The target is profilin from Actinomycetes.

Target sequence: MNDWQHYVDHDLIGSGKVNRAAIVGLDGGIVAASEGYTLSREEQLSLIEGFKDLARVQANGIRLAGRKFFVIQDDPSSIYAKKHADGATVVKTFRCIIVAEYDAPIQMTESVAIVESFADDLRKAGD

Starting minibinder sequence: SLPQEERIANVGRLAKVLDTNPELMEKGDELNAAYEKGDPERRKEVEKEFEAFMKEVRALVPANQ

Here is the predicted structure of the unmutated complex.
């Protein structure tokens, strides 16, 4: 059995390049989240539906824990977004969506590299 | 459909353009906020403005990477 809370706390937060993170099931529901990080039901569903309509996501942006980010790049599995100097990486795998925010002075390329590597590890395990 | 390495490098360059150009960063933040506050007609305008804004950001990415 996967220890999703350990993955969030160790692989994401423990990297030093992610300040807040959560893993969301594709049918909704928080599988694990870093301490104090709350995604509303509406925010979860918007991300799930957003991967089904990326043009809409590009136009509307994404909302995470009440904060609105504008999208700078996306593809079928990933959404990359900014709010001032802070940023977010949202990656869809076979079974879940990874949500990770970073705050300045962390750079987006540093944070994205961590999150995408984690997503690849999940995919290799069938997740 | 770009390889992961290229996607990460590309988004990093886009983020760097924004992080080093305060006027562009502010414009992105303003469009983001305007979308939330707008009625449907204003939102359509903001969508067009955002598309042009991102084209401007992409144009500032160095071509030689």
């Amino acid at each position: 059995m996967n220890d999703w809370q350990h993955y969030v706390d160790h692989d994401l937060i423990g990297s030093g390049k992610v300040n807040r993170a959560a893993i969301v099931g594709l049918d909704g529901g928080i599988v694990a989240a870093s301490e104090g990080y709350t995604l509303s039901r509406e925010e979860q569903l918007s991300l799930i539906e957003g991967f089904k309509d990326l043009a809409r996501v590009q136009a509307n942006g994404i909302r995470l824990a009440g904060r609105k980010f504008f999208v700078i790049q996306d593809d079928p599995s990933s959404i990359y977004a900014k709010k001032h100097a802070d940023g977010a990486t949202v990656v869809k795998t076979f079974r879940c969506i990874i949500v990770a925010e970073y705050d300045a002075p962390i750079q987006m390329t540093e944070s994205v590299a961590i999150v995408e590597s984690f997503a690849d590890d999940l995919r290799k395990a069938g997740d | 459909s770009l390889p992961q390495e290229e996607r990460i490098a590309n988004v990093g360059r886009l983020a760097k353009v924004l992080d080093t150009n305060p006027e562009l960063m502010e414009k992105g933040d303003e469009l983001n906020a305007a979308y939330e506050k707008g009625d449907p007609e204003r939102r359509k305008e903001v969508e067009k403005e955002f598309e042009a804004f991102m084209k401007e950001v992409r144009a500032l990415v160095p071509a030689n990477q």

All structures and effects on binding described here were inferred by computation, not observed in experiments.

## Mutant 1: Leu18Gln

Leu18Gln, in the binder's first helix, gave a much lower predicted affinity than the starting design, which served as the template. Leucine had rested against target Phe70. Glutamine still touched that ring and also reached target Lys82, but the binder shifted its position. A polar amide was probably a poor replacement for a hydrocarbon beside an aromatic surface.

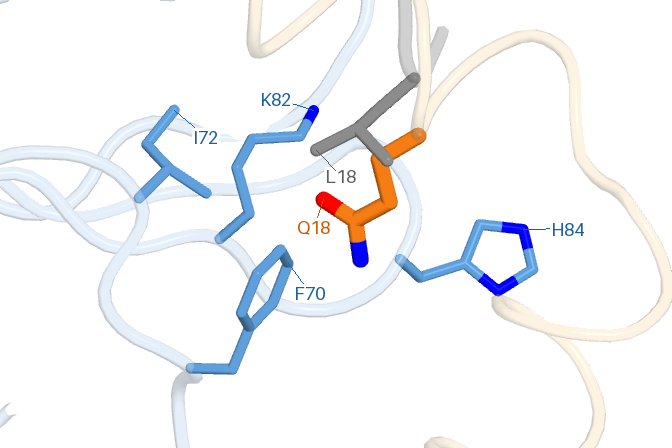
Leu18Gln, with the old side chain in gray, the new one in orange, and target Phe70, Ile72, Lys82 and His84 in blue. Only one of the repeated predictions is pictured each time, with dashes for its possible hydrogen bonds; a bond that most other predictions lack is treated as absent in the text.

## Mutant 2: Ala15Ile

The Ala15Ile mutant was expected to be a weaker binder than the template. In helix 1, alanine had contacted only target Met108, whereas isoleucine also met Ile72 and Lys82. The salt bridge from binder Asp19 to Lys82 disappeared, suggesting that the branched side chain crowded a useful charge pair.

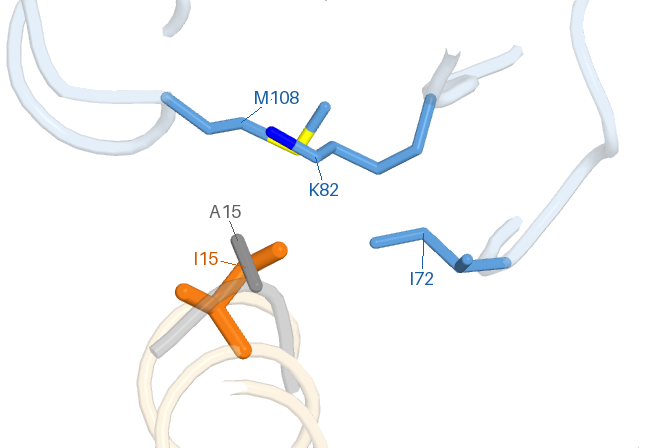
Ala15Ile beside target Ile72, Lys82 and Met108.

## Mutant 3: Ala15Met/Phe50Tyr

Predicted affinity decreased sharply with Ala15Met/Phe50Tyr. Methionine extended beyond target Met108 to Ile72 and Lys82, while the tyrosine, in helix 3, kept the contact with target Phe70 and added Asn60. Binder Val11 lost its packing against target Ile72 and Gln73. Crowding at position 15 would agree with the preceding mutant, but this pair could not separate the two effects.

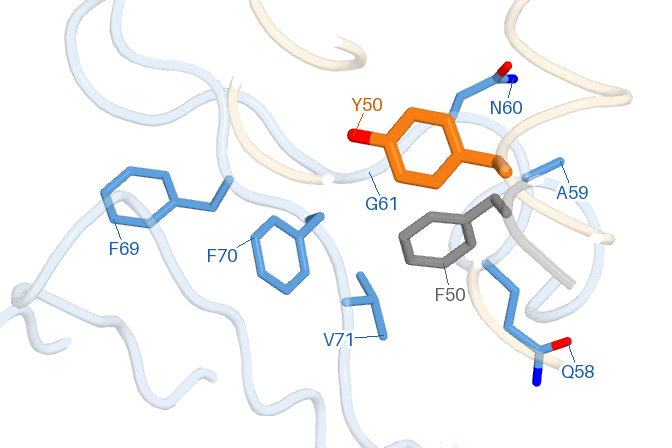
Phe50Tyr near target Gln58, Asn60, Phe70 and Val71.

## Mutant 4: Gln4His

Gln4His left predicted affinity essentially unchanged and was not retained. Near the start of helix 1, histidine reproduced both roles of glutamine, lying against target Glu116 and hydrogen bonding to Asp120. One polar side chain apparently served as well as the other at this acidic patch.

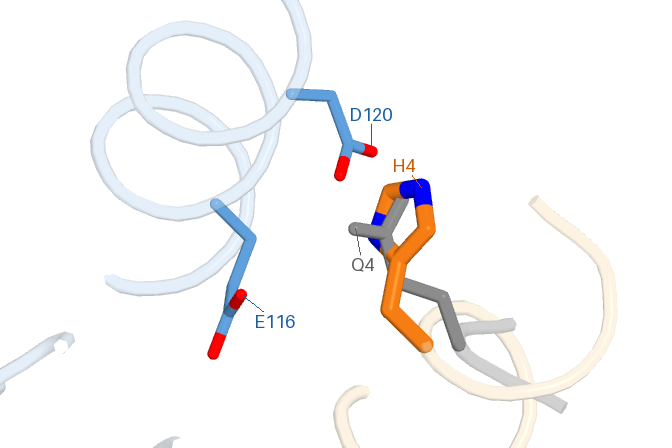
Gln4His facing target Glu116 and Asp120.

## Mutant 5: Gly12Gln/Asn32Tyr

Together, Gly12Gln/Asn32Tyr were expected to reduce affinity greatly. In helix 1, Gln12 hydrogen bonded to the backbone of target Thr109, a residue glycine had only grazed. In helix 2, Tyr32 exchanged asparagine's hydrogen bonds with target Lys68 for bonds to the Gln58 and Val71 backbone, and spread across Ala59, Asn60 and Gly61. The added bulk may have strained the fit despite these new contacts, though neither substitution could be blamed individually.

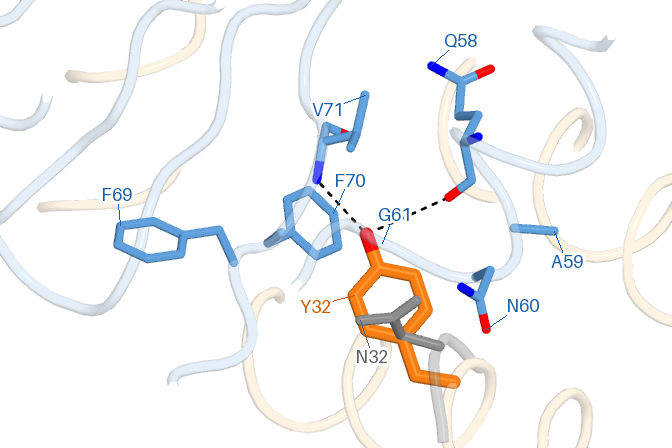
Asn32Tyr near target Gln58, Asn60, Phe70 and Val71, with the old binder superimposed on the new pose.

## Mutant 6: Phe50Ile

With Phe50Ile, predicted affinity stayed about the same, and the template was kept. Isoleucine preserved the contact with target Phe70, so this packing did not seem to require a ring. Elsewhere, binder Ile8 moved from target Glu116 toward Thr109 and Ala113. The same rearrangement had accompanied several losses, making it a poor guide to outcome.

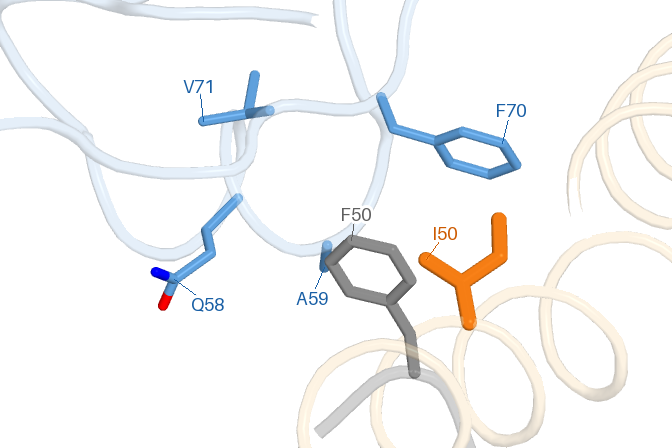
Phe50Ile beside target Gln58, Ala59, Phe70 and Val71.

## Mutant 7: Gly28Tyr

Predicted affinity was lower for Gly28Tyr. This helix 2 glycine had scarcely reached target Phe70, and tyrosine made full contact with it. However, binder Asp29 and Asn32 lost their hydrogen bonds to the backbone of target His84 and Lys68, respectively. The large ring may have prevented the helix from settling closely against profilin.

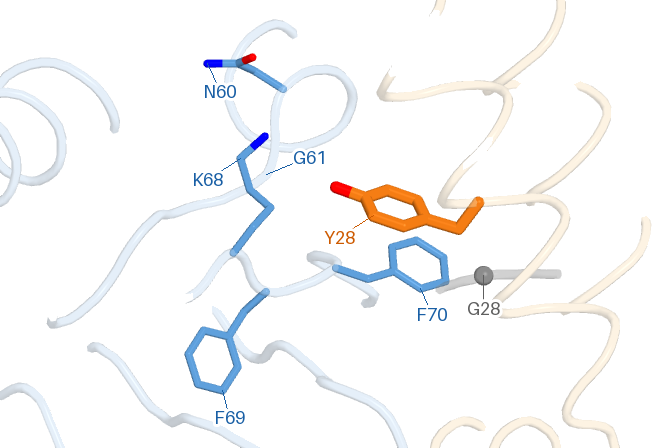
Gly28Tyr near target Asn60, Lys68 and Phe70.

## Mutant 8: Asn32Ser

Asn32Ser made little difference to predicted affinity and was set aside. Serine gave up asparagine's packing against target Lys68 and Phe70, but still hydrogen bonded to Lys68 and found a new backbone partner in Asn60. Binder Asp29 also lost its contacts with target His84, which suggested that they were dispensable or readily compensated.

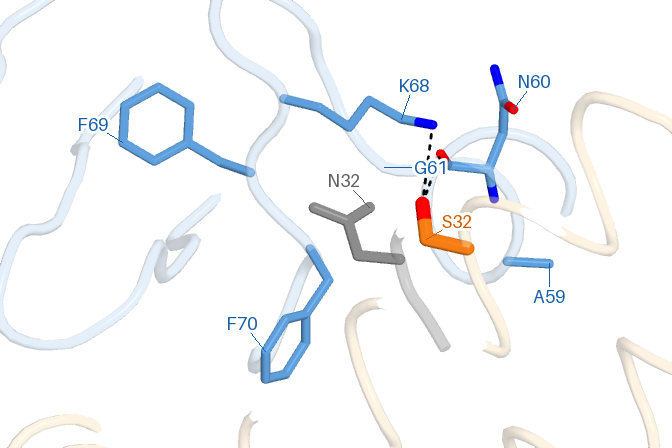
Asn32Ser among target Asn60, Lys68 and Phe70.

## Mutant 9: Met54Arg

The Met54Arg mutant was expected to bind about as well as the template, which remained in place. Methionine in helix 3 had leaned on target Ile72. Arginine instead formed a hydrogen bond with target Gln58 and a salt bridge with Asp74, while binder Leu18 picked up Ile72. The polar gains plausibly balanced the lost hydrophobic contact.

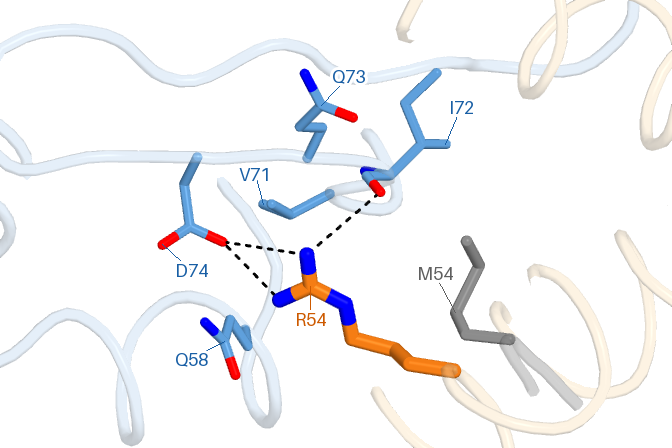
Met54Arg with target Gln58, Ile72 and Asp74.

## Mutant 10: Asn32Glu

Asn32Glu decreased predicted affinity. Glutamate stayed against target Phe70 but lost asparagine's hydrogen bonds to Lys68, and formed no salt bridge in return. A carboxylate is costly to remove from water, and leaving one unpaired beside an aromatic ring may have caused the penalty.

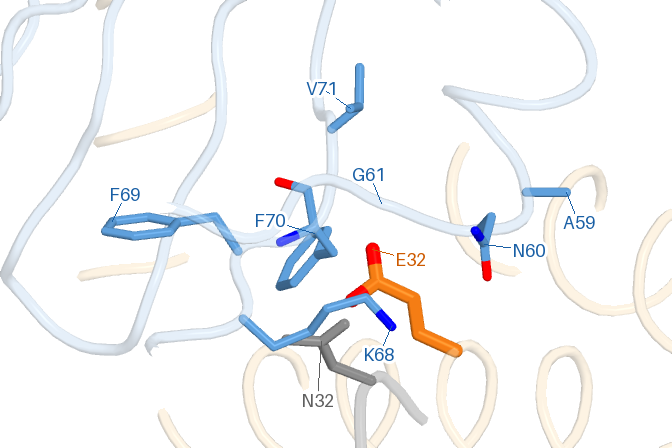
Asn32Glu near target Asn60, Lys68 and Phe70.

## Mutant 11: Gln4Leu/Leu14Ala

A weaker binder was expected from Gln4Leu/Leu14Ala, both in helix 1. Leu4 remained against target Glu116 but could not hydrogen bond to Asp120. Ala14 kept leucine's contact with target Gln73 and also touched Ile72, although with less nonpolar surface to offer. Either the missing bond or the smaller side chain could have contributed.

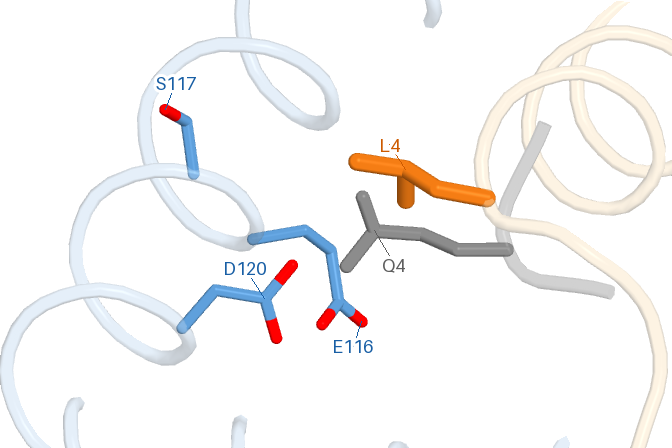
Gln4Leu facing target Glu116, Ser117 and Asp120.

## Mutant 12: Gln4Lys/Glu36Asp

Predicted affinity increased with Gln4Lys/Glu36Asp, and this mutant became the template. Lysine stayed against target Glu116 and replaced the hydrogen bond to Asp120 with a salt bridge. In helix 2, the shorter Asp36 lost glutamate's salt bridge to target Arg63 and only brushed Asn60. Charge complementarity at position 4 was an appealing explanation, but the pair did not establish which substitution mattered.

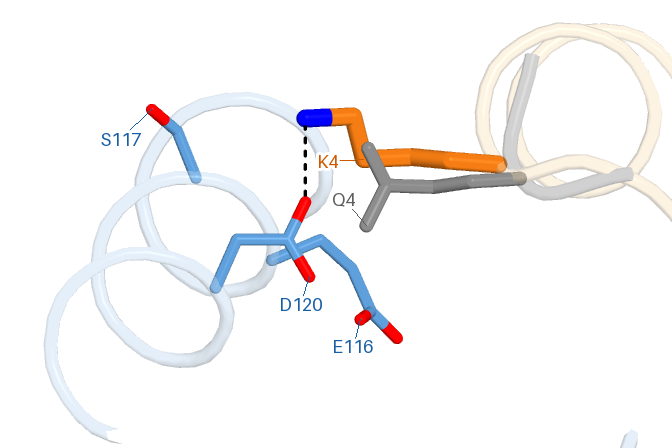
Gln4Lys facing target Glu116, Ser117 and Asp120.

## Mutant 13: Arg7Gln/Leu14Trp

Arg7Gln/Leu14Trp was expected to be a much weaker binder than the new template. Arg7, in helix 1, had formed salt bridges with target Asp75 and Glu116 and a backbone hydrogen bond with Gln73. Glutamine offered only a hydrogen bond to Asp75 and contact with Tyr80. Trp14 lay against target Ile72 as leucine had, but binder Val11 lost that residue and its hydrogen bond with Gln73. Lost charge, added bulk or both might have unsettled the helix.

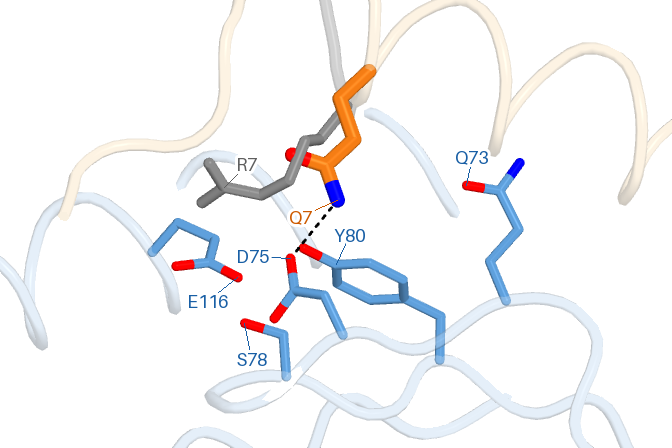
Arg7Gln among target Gln73, Asp75, Tyr80 and Glu116.

## Mutant 14: Phe50Tyr

On its own, Phe50Tyr gave a higher predicted affinity and was carried into the template. The ring still lay against target Gln58 and Phe70, though no longer Ala59, and tyrosine added a hydrogen bond to the Val71 backbone. Its hydroxyl probably anchored an otherwise nonpolar contact. That bond had been absent in mutant 3, where the same substitution accompanied Ala15Met on the original template.

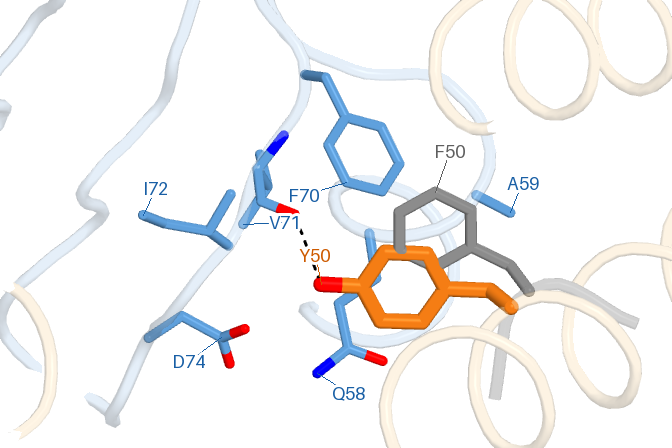
Phe50Tyr beside target Gln58, Ala59, Phe70 and Val71.

## Mutant 15: Lys4Val

Lys4Val had no appreciable effect on predicted affinity, and lysine was kept. Valine maintained the contact with target Glu116 but gave up the salt bridge to Asp120, with no other contacts changing. The bridge therefore seemed unnecessary in this template, a reason for caution in crediting it with the gain in mutant 12.

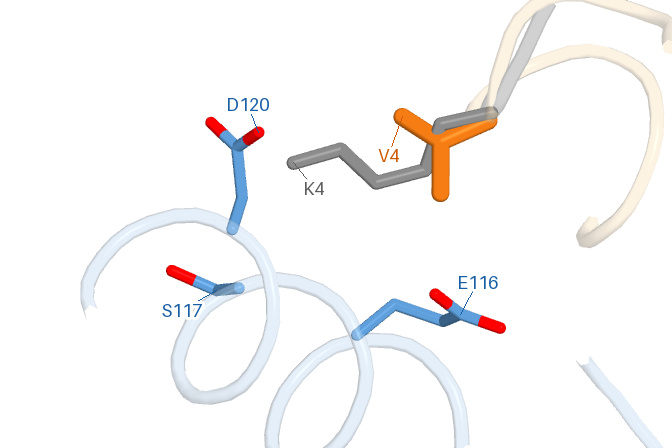
Lys4Val facing target Glu116, Ser117 and Asp120.

## Mutant 16: Tyr50Trp/Phe53Met

For Tyr50Trp/Phe53Met, predicted affinity was comparable to the template's, and neither substitution was adopted. Tryptophan preserved the packing against target Gln58 and Phe70 and the bond to the Val71 backbone, adding another to the Gln58 backbone. One helical turn away, Met53 took over phenylalanine's contact with Phe70. Both replacements appeared to conserve the relevant chemistry.

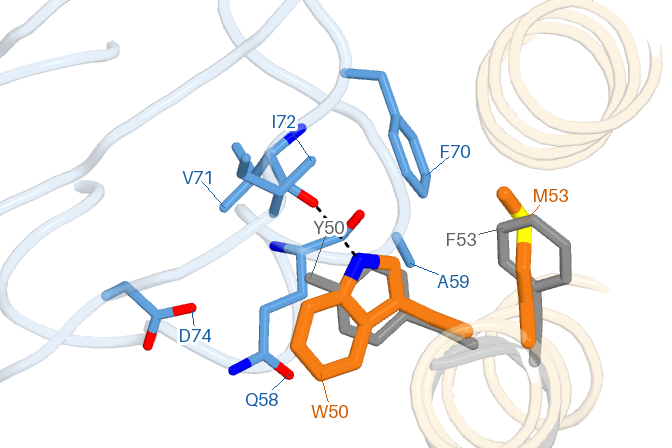
Tyr50Trp/Phe53Met near target Gln58, Phe70 and Val71.

## Mutant 17: Glu47Ser

Glu47Ser was expected to reduce affinity severely. The helix 3 glutamate had stretched across target Ala55 and Ala59, whereas serine hardly reached Ala59. Binder Asn32 also lost its hydrogen bond to the backbone of target Gln58. Side-chain length or charge may have helped position this part of the binder, but the contacts did not readily explain so large an effect.

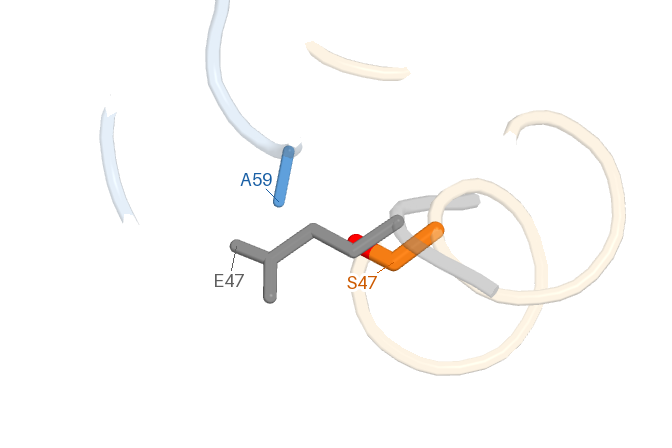
Glu47Ser beside target Ala59, with the old binder superimposed on the new pose.

## Mutant 18: Arg7Tyr/Glu47Gln

Predicted affinity held roughly steady with Arg7Tyr/Glu47Gln, leaving the template unchanged. Tyr7 replaced arginine's salt bridges with a hydrogen bond to target Asp75 and packing against Gln73 and Tyr80. Gln47 only skimmed target Ala55, Arg56 and Ala59. Neither the original charges nor close packing at position 47 seemed indispensable, although opposing effects could have cancelled.

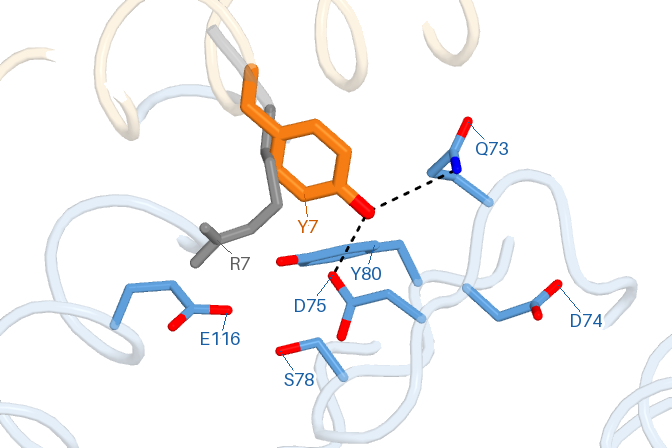
Arg7Tyr among target Gln73, Asp75, Tyr80 and Glu116.

## Mutant 19: Asn32Leu

Asn32Leu was expected to leave affinity much as it was, and was not taken forward. In this template, asparagine touched target Asn60 and hydrogen bonded to the Gln58 and Ala59 backbone. Leucine rested against Phe70 instead, and binder Asp36 gained a salt bridge with target Lys68. These contacts may have offset the missing hydrogen bonds.

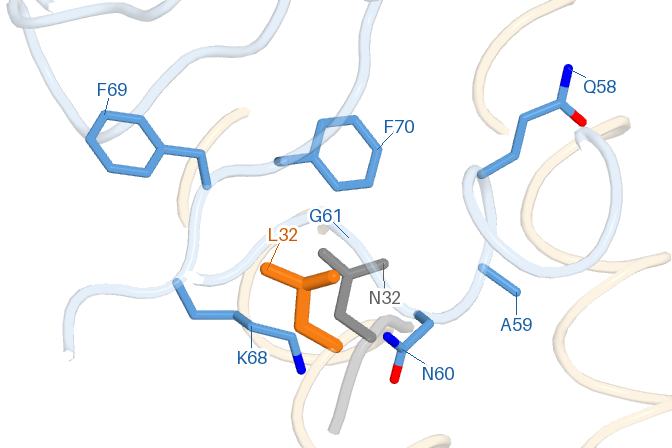
Asn32Leu near target Gln58, Ala59, Asn60, Lys68 and Phe70.

## The resulting design

The best design was mutant 14, which carried Gln4Lys/Glu36Asp/Phe50Tyr. Its predicted affinity was much higher than that of the starting design, and its interface was modelled with confidence.

Final sequence: SLPKEERIANVGRLAKVLDTNPELMEKGDELNAAYDKGDPERRKEVEKEYEAFMKEVRALVPANQ

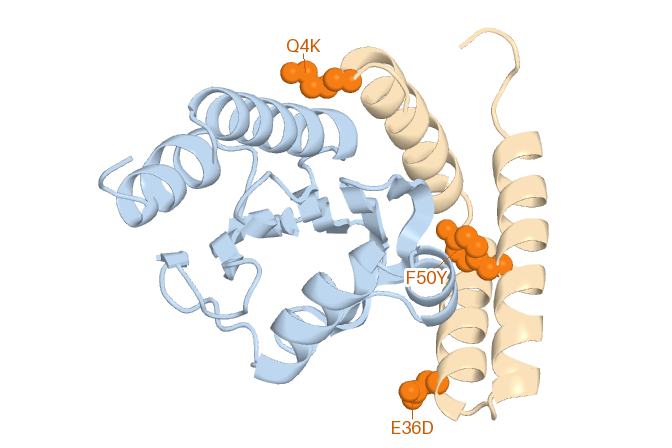
The final complex, with profilin in pale blue, the binder in pale orange and the Gln4Lys/Glu36Asp/Phe50Tyr side chains as orange spheres.

The predictions favored a largely hydrophobic cover over target Phe70 and Ile72, supplied by binder Val11, Leu14, Leu18, Met25, Tyr50, Phe53 and Met54. Binder Ile8 and Ala15 extended it onto the target helix bearing Met108, Thr109 and Ala113. The clearest preference was at position 50, for an aromatic side chain able to donate a hydrogen bond to the backbone of target Val71. Position 18 favored leucine over a polar amide, and the small residues at 15 and 28 fared better than their larger replacements.

Around this core, binder Lys4 and Arg7 paired with acidic target residues, and Asp19 with target Lys82. Position 4 nevertheless accepted varied chemistry, position 7 accepted tyrosine alongside Glu47Gln, and position 54 accepted an arginine that found polar partners. Asp36 belonged to a favorable pair but was never tested alone. Position 32 accommodated uncharged side chains of small to moderate size, while position 47 appeared to prefer a long polar one.

The predictions argued against glutamine at binder position 18, added bulk at 15 or 28, an unpaired carboxylate at 32 and shortening to serine at 47. Gly12Gln/Asn32Tyr, Gln4Leu/Leu14Ala and Arg7Gln/Leu14Trp were disfavored as pairs. Overall, they favored keeping the close nonpolar fit and adding a well-placed hydrogen bond over enlarging side chains merely to touch more of the target.